Designing a nanobody against a bacterial plasmid stabilization protein

The site on this bacterial plasmid stabilization system protein poses a mixed chemical problem. Aromatic and aliphatic side chains lie among lysines and glutamates, on helices and a neighboring strand, so a binder has to cover greasy surface without stranding charges away from water. All structures and outcomes here are computational estimates, and none has been measured.

Target sequence: MREISFSSSFKRSFKKRIKGNVDLEAKFWQKVERFTADPFDQSLKTHKLSGKLDELWSFSVDYDARVLFYFTDEGNAVFVDIGSHDEVY

Starting nanobody: EVQLVESGGGLVQPGGSLTLSCAASGSISRVIYTAWYRQAPGKKRELVAGIADEELISYADSVKGRFTISRDNAKNSVYLQMNSLRAEDTAVYYCAVLGRRYGLRFHWGQGTLVTVSS

Modelled complex:
């Protein structure tokens, strides 16, 4: 069973990004449900980041919000950031 | 099997208070998120408040400062303290839990009606 952890950097970004935006929050948790079933579900638009970000991936929450995460050796996931395309890339 | 039971709804005057509670009747493993949603007649269900851990607590702008979500892990229960109630808070309130049953799934309660009226 895939476990999900939230880093302290993720929690900081999440609090800033949510800030009363309940539509975004509801979408996020719906996407988390999808993610635990299949991280590569087409609705998530999951892709691996290139360049200097070591083994990071992203998935889409909505048009203007993505989550950055990595897989552990055990196949679990650690969420490290959330924000707009410009904020997380 | 998980069964969520909401309680604490009712009729209250504007400016009044209610405490909603949500308890699971069975064992829930790996609860990562608990939330209260509400649905007024003719409107879409909306997220009111959510809690994932001590640092991830959120509120809709329409209820911020008036509502407080809290969790008692020992009793496996979540609460919504609603103060300074207004007519627009009238809705059916639903407890929702993202927790384990054949993978992580959202589980929903049946809802409890809150009516704010003179």
């Amino acid at each position: 069973m895939r476990e999900i952890s939230f880093s302290s950097s993720f929690k900081r970004s999440f609090k800033k990004r949510i800030k009363g935006n309940v539509d975004l929050e509801a979408k996020f948790w719906q996407k988390v449900e999808r993610f635990t079933a299949d991280p590569f579900d087409q609705s998530l638009k999951t892709h691996k980041l290139s360049g200097k970000l070591d083994e990071l991936w992203s998935f889409s929450v909505d048009y203007d919000a993505r989550v950055l995460f990595y897989f552990t050796d055990e196949g679990n996931a650690v969420f490290v950031d959330i924000g707009s395309h410009d904020e997380v890339y | 099997e998980v069964q969520l039971v909401e309680s604490g709804g009712g009729l209250v005057q504007p400016g009044g208070s209610l405490t909603l509670s949500c308890a699971a009747s069975g064992s829930i493993s790996r609860v990562i998120y608990t939330a209260w949603y509400r649905q007024a007649p003719g409107k879409k269900r909306e997220l009111v408040a959510g809690i994932a851990d001590e640092e991830l607590i959120s509120y809709a702008d329409s209820v911020k400062g008036r509502f407080t979500i809290s969790r008692d892990n020992a009793k496996n229960s979540v609460y919504l303290q609603m103060n300074s109630l207004r007519a627009e808070d009238t809705a059916v309130y639903y407890c929702a839990v993202l927790g384990r049953r054949y993978g992580l799934r959202f589980h929903w309660g049946q809802g409890t009606l809150v009516t704010v009226s003179s």

Numbering runs sequentially along each chain and follows no antibody scheme. Edits are always in the binder, and each design is built on the best one so far, the template.

Design 1 makes two CDR1 edits, R to G at position 30 and Y to W at position 33. Binding probably deteriorates sharply. In the template, binder R30 forms a salt bridge with target E3, while binder Y33 hydrogen bonds to target E25 and rests against it and W29. The variant has no reliable pose, so contacts cannot tell us which edit is responsible.

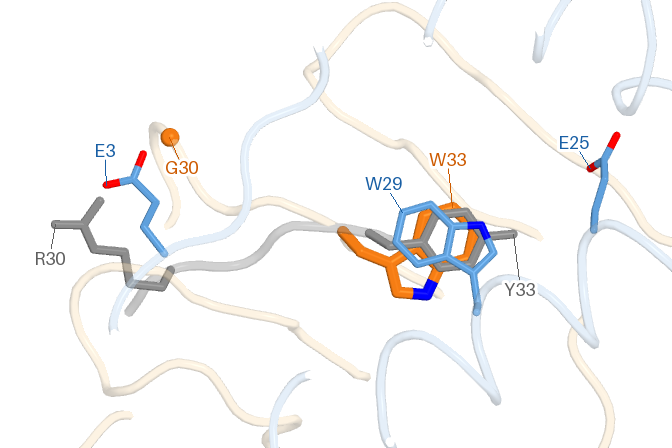
R to G at position 30 and Y to W at position 33 near target E3, E25 and W29, with old side chains gray, new ones orange and target residues blue. Here and below, any dashes link polar atoms that lie close in one sampled model; the text counts only contacts that most of the models share.

Design 2 pairs R to G at position 30 with Y to G at position 102, in CDR3. Its predicted binding surpasses the template's. Position 30 gives up its salt bridge, and position 102 has no stable contact before or after, but binder R100 gains a hydrogen bond to the backbone of target R2. Glycine may let the loops settle differently, though neither edit is isolated. Both carry forward.

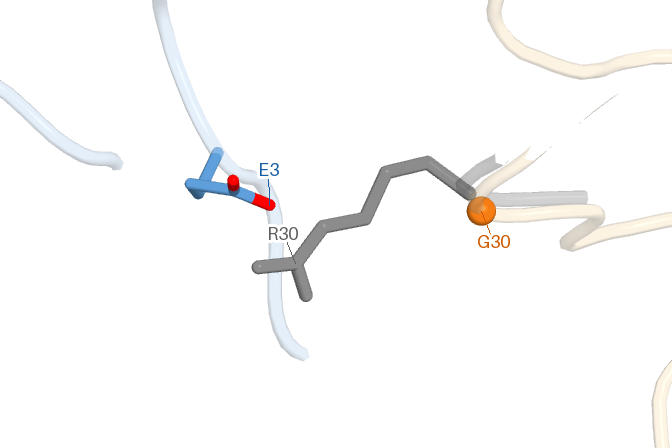
R to G at position 30, with target E3.

Design 3 combines S to F at position 29, in CDR1, with D to N at position 53, in CDR2. The predicted advantage goes to the template. Position 29 does not engage the target either way. Binder D53 has a salt bridge to target K11, whereas neutral asparagine only grazes K11 and F6. The lost charge is a plausible cause, even though binder E55 picks up a bridge to that lysine.

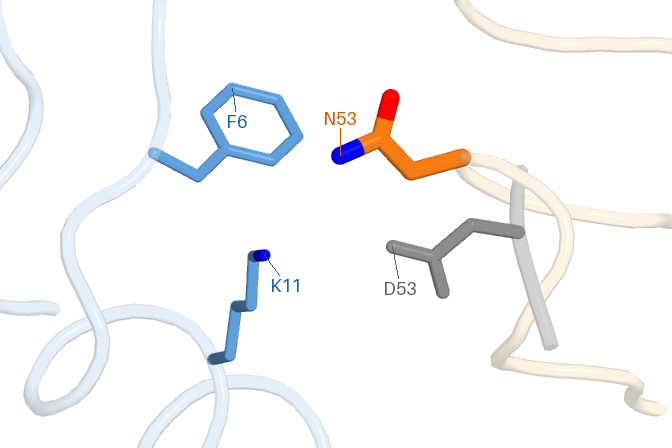
D to N at position 53, with target F6 and K11.

Design 4 has Y to S at position 33 and L to I at position 56, in CDR2. Next to the template, it is predicted to bind far worse. Binder Y33 normally meets target E25 and W29, and binder L56 lies against target K11, F14 and K15. The variant docks differently, with the serine on target Y70 and the isoleucine on target S5, suggesting that one or both original residues help fix the orientation.

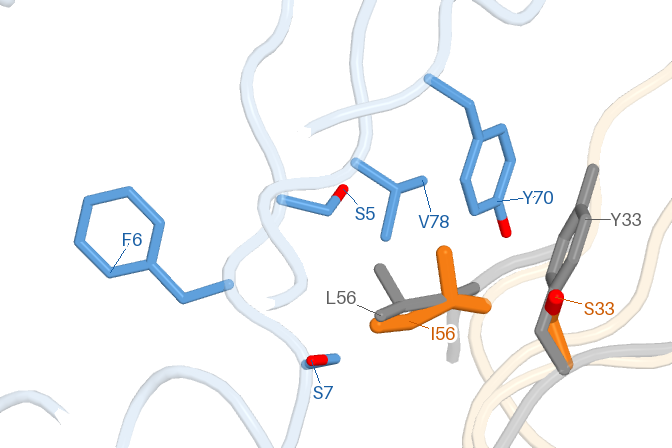
Y to S at position 33 and L to I at position 56, with the old binder overlaid on the new pose near target S5, F6 and Y70.

Design 5 makes Y to F at position 33 and G to Y at position 102. If tested, it should come out far behind the template. Phenylalanine keeps the ring that meets target W29 but lacks the hydroxyl for target E25, while position 102, which has no regular contact, regains its original bulk. No dependable pose emerges, and the loss cannot be pinned on the hydroxyl alone.

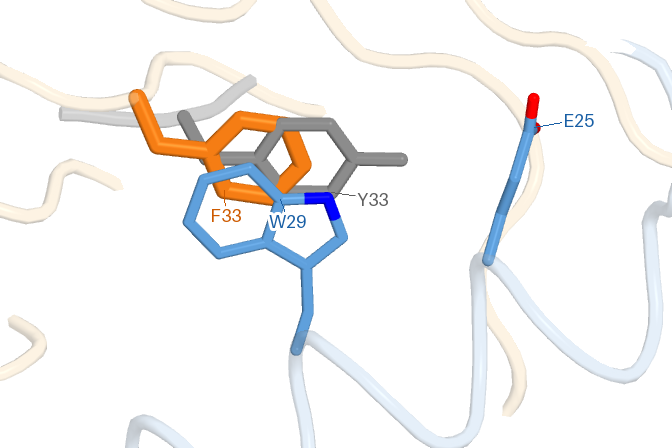
Y to F at position 33, with target E25 and W29.

Design 6 is D to N at position 53 alone. Its predicted affinity is much lower than the template's. The salt bridge to target K11 dwindles to a glancing contact, and binder L56 loses its hold on the same lysine. Since the two side chains are nearly the same size, charge appears to matter in this template.

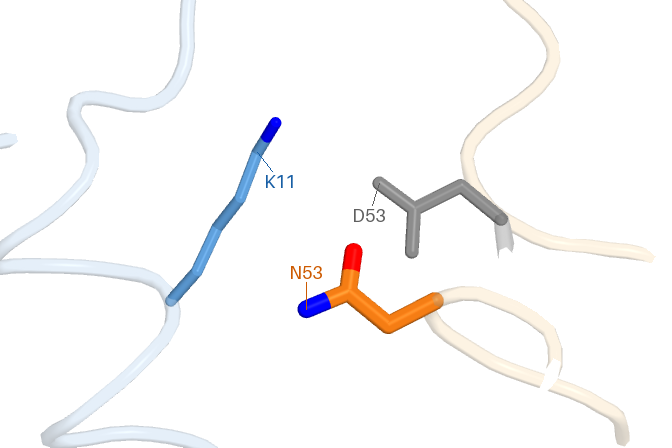
D to N at position 53, with target K11.

Design 7 makes two CDR3 edits, G to V at position 102 and R to I at position 105. Binding probably weakens greatly. The valine contacts target R2 and T36 and forms a backbone hydrogen bond with R2, but the isoleucine hardly reaches target E33, where the arginine rested. The pose shifts, costing binder Y33 its bond to target E25 and binder L47 its contact with target V22. The new contacts apparently do not repay that disruption.

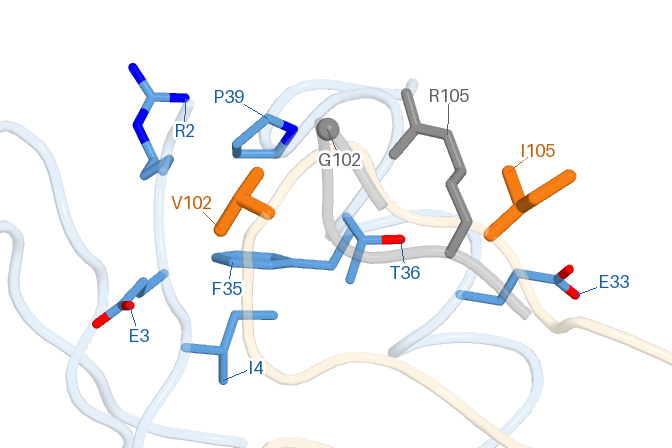
G to V at position 102 and R to I at position 105, with the old binder overlaid on the new pose near target R2, E33 and T36.

Design 8 has D to L at position 53 and G to E at position 102. Its modelled binding trails the template's by a wide margin. Leucine trades the salt bridge to target K11 for packing against target F6, F14 and W29, while the glutamate only brushes target M1. Binder Y33 also loses its bond to target E25. Reaching the aromatic rings this way may cost too many polar interactions, although either edit could contribute.

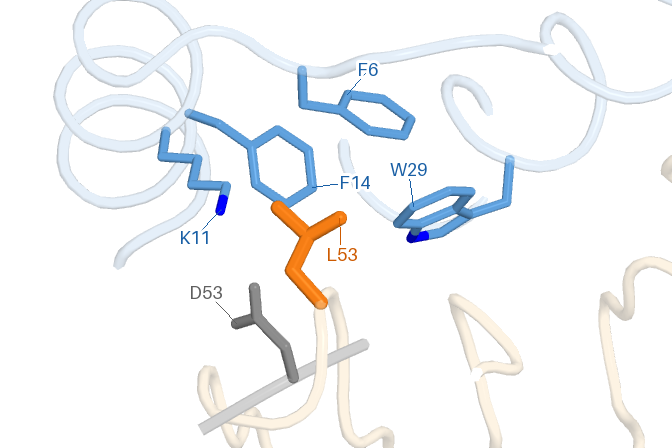
D to L at position 53, with target F6, K11, F14 and W29.

Design 9 makes G to K at position 102 and F to L at position 106, both in CDR3. The prediction strongly favors the template. There, binder F106 lies against target W29 and E33 and makes a backbone hydrogen bond to E33. Leucine may be a poor substitute for that flat ring, but without a trustworthy pose the cause stays open.

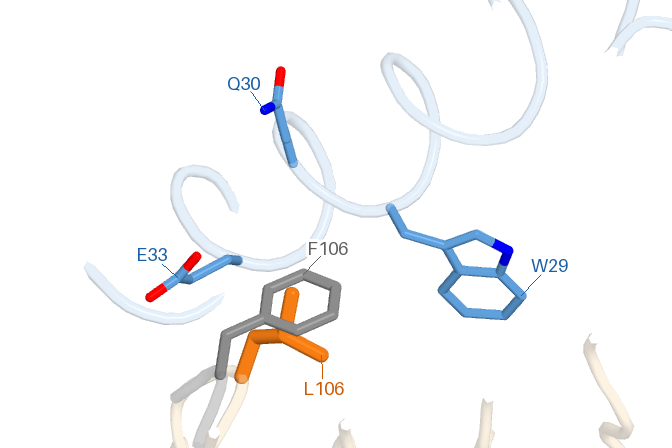
F to L at position 106, with target W29, Q30 and E33.

Design 10 is A to F at position 52, in CDR2. Compared with the template, it is expected to bind better. Alanine touches only target W29, whereas phenylalanine reaches the aromatic cluster of target F6, F10, F14 and W29, probably filling space that a methyl group leaves empty. Binder I32 moves from target W29 to F6, and binder L104 gains target I4, while contacts from binder L56 to target K11 and binder L98 to target E33 drop out. This becomes the template.

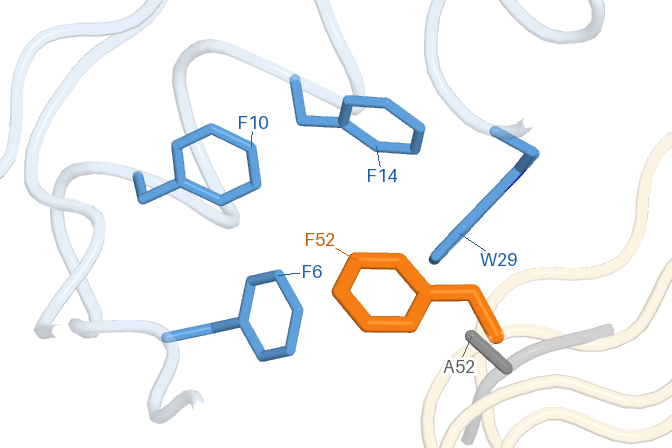
A to F at position 52, with target F6, F10, F14 and W29.

Design 11 combines I to V at position 32, in CDR1, with F to M at position 52. It should finish far behind the template. The shorter valine loses target F6 and only skims W29. Methionine keeps target F6, F14 and W29 but misses F10. Both edits thin the packing on the same cluster, which may explain the size of the drop.

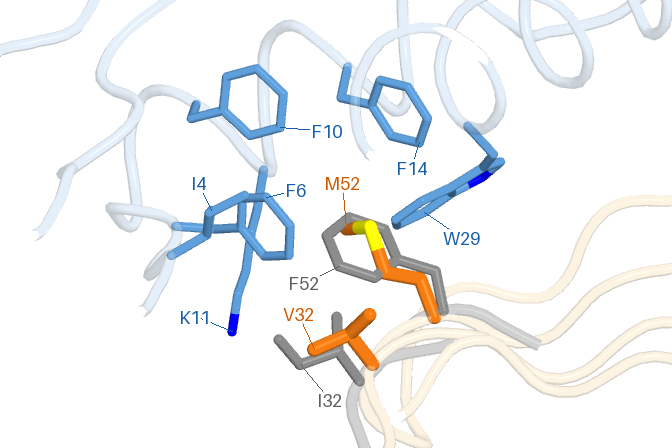
I to V at position 32 and F to M at position 52, with target F6, F10, F14 and W29.

Design 12 applies D to N at position 53 to the template that now carries F52. Predicted affinity is about the same. The salt bridge to target K11 again fades to a light touch, and binder L56 gains target I18. An edit that was costly earlier is now tolerated, perhaps because the new ring anchors CDR2 well enough. The template keeps D53.

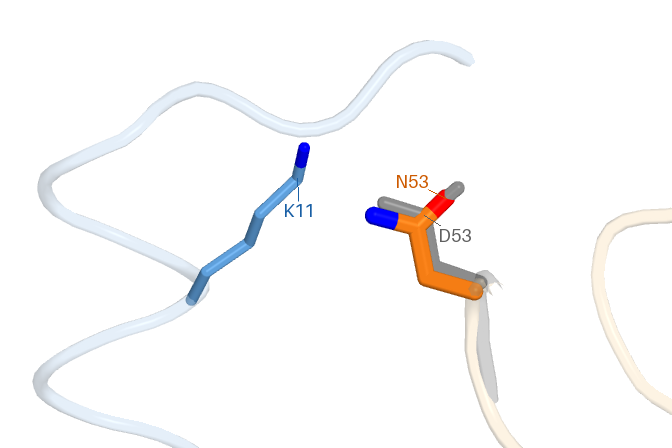
D to N at position 53, with target K11.

Design 13 is F to L at position 52. Binding probably falls off steeply. Leucine holds on to target F14 and W29 but loses F6 and F10. Hydrophobicity alone seems insufficient here, since the shorter, branched side chain does not span the cluster.

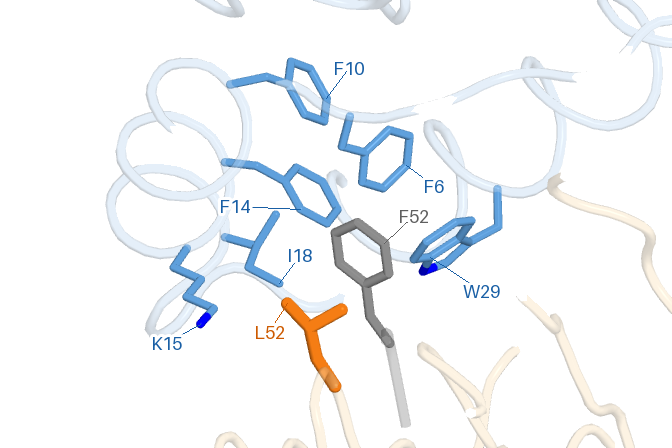
F to L at position 52, with target F6, F10, F14 and W29.

Design 14 has L to W at position 56 and F to N at position 106. Its computed binding lags far behind the template's. Tryptophan extends the contact at position 56 from target K15 to K11, F14 and K19 as well. Asparagine, however, gives up the packing against target W29, V32 and E33, and binder F52 loses target F10. Removal of the CDR3 ring is the likelier culprit, in line with design 9, but neither design isolates it.

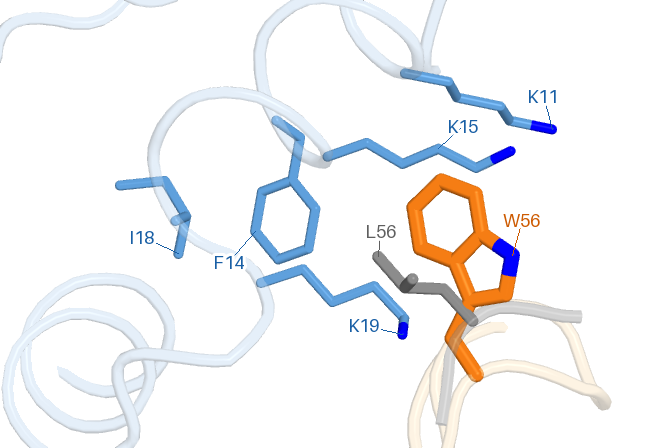
L to W at position 56, with target K11, F14, K15 and K19.

Design 15 is F to M at position 52 alone. The template has the predicted advantage. Flexible methionine reaches target F6, K11, F14 and W29, and binder E55 gains a salt bridge to target K11. Like alanine and leucine, though, it misses target F10, so the ring's reach and shape probably count. The milder loss than in design 11 suggests that shortening binder I32 carries its own cost.

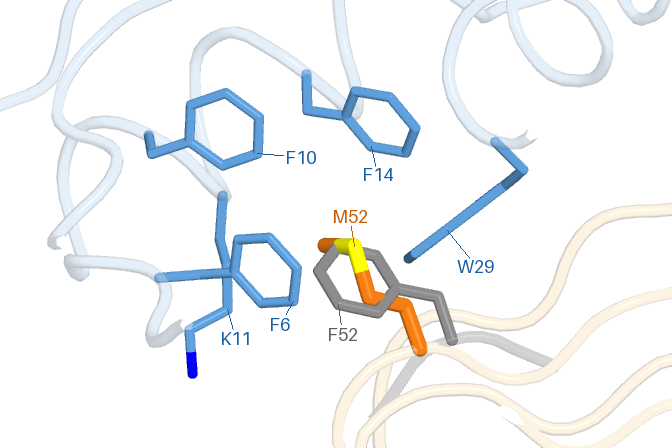
F to M at position 52, with target F6, F10, K11, F14 and W29.

Design 16 pairs S to F at position 29 with L to T at position 104, in CDR3. Against the template, it is predicted to bind better. Leucine simply rests on target E3, I4 and T36. Threonine keeps E3 and I4 and adds hydrogen bonds, from its backbone to target E3 and the R2 backbone, and from its hydroxyl to E3 and the I4 backbone. Binder R100 also bonds to the backbone of target I4. A small polar residue plausibly suits this strand's available backbone groups. Binder F29 makes no lasting contact, but it may contribute, since design 3 fares less badly than design 6. Both edits are kept.

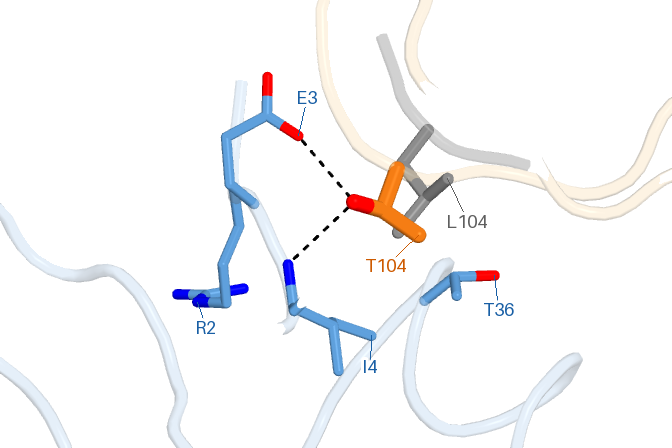
L to T at position 104, with target R2, E3, I4 and T36.

Design 17 is Y to L at position 33. If tested, it should come out behind the template. By now binder Y33 both hydrogen bonds to target W29 and lies against it. Leucine preserves only the packing, while binder F52 loses target K11 and binder L56 loses target F14. Tyrosine seems to supply a polar contact and help position its neighbors.

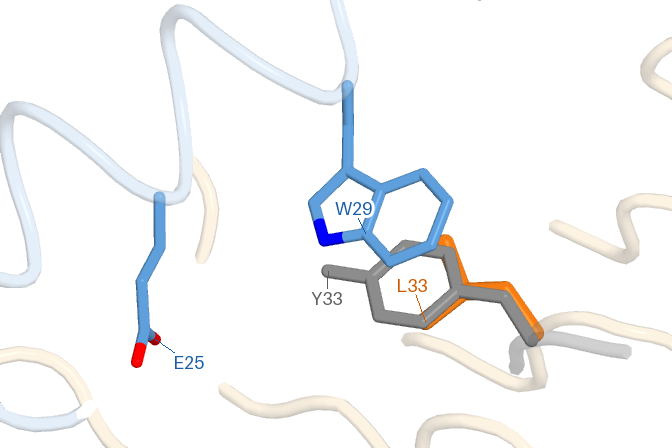
Y to L at position 33, with target E25 and W29.

The best overall is design 16, predicted to bind far better than the starting nanobody, with a confidently modelled interface. It carries S to F at position 29, R to G at position 30, A to F at position 52, Y to G at position 102 and L to T at position 104.

Final sequence: EVQLVESGGGLVQPGGSLTLSCAASGSIFGVIYTAWYRQAPGKKRELVAGIFDEELISYADSVKGRFTISRDNAKNSVYLQMNSLRAEDTAVYYCAVLGRRGGTRFHWGQGTLVTVSS

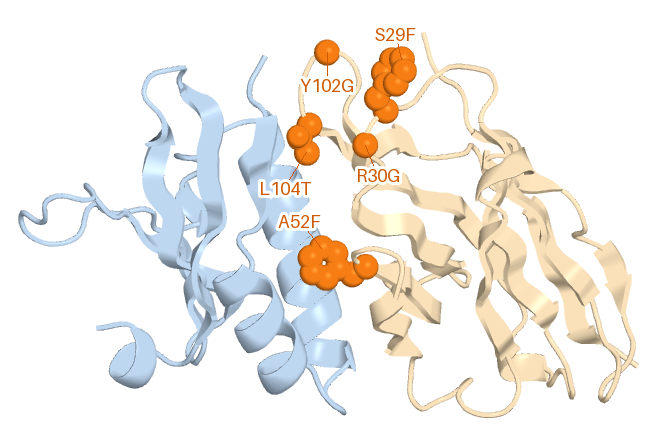
The final complex, with the target pale blue, the binder pale orange and side chains that differ from the start as orange spheres.

For this target, the predictions favor an aromatic center with polar contacts around it. Binder position 52 does best with phenylalanine spanning target F6, F10, F14 and W29, supported by isoleucine at 32, tyrosine at 33 and phenylalanine at 106. Along the target strand, they favor hydrogen bonding from threonine at 104 and arginine at 100. Around the edges, binder L47 and L56 cover helical surface, binder S58 bonds to target E25, and binder D53 pairs with target K11, a charge that appears less important once F52 is present.

The predictions argue against aliphatic side chains or methionine at 52, replacing the tyrosine at 33, and buying new contacts at the expense of the pose. On the less direct evidence of paired edits, they also discourage shortening position 32, removing the ring at 106 or replacing the glycine at 102.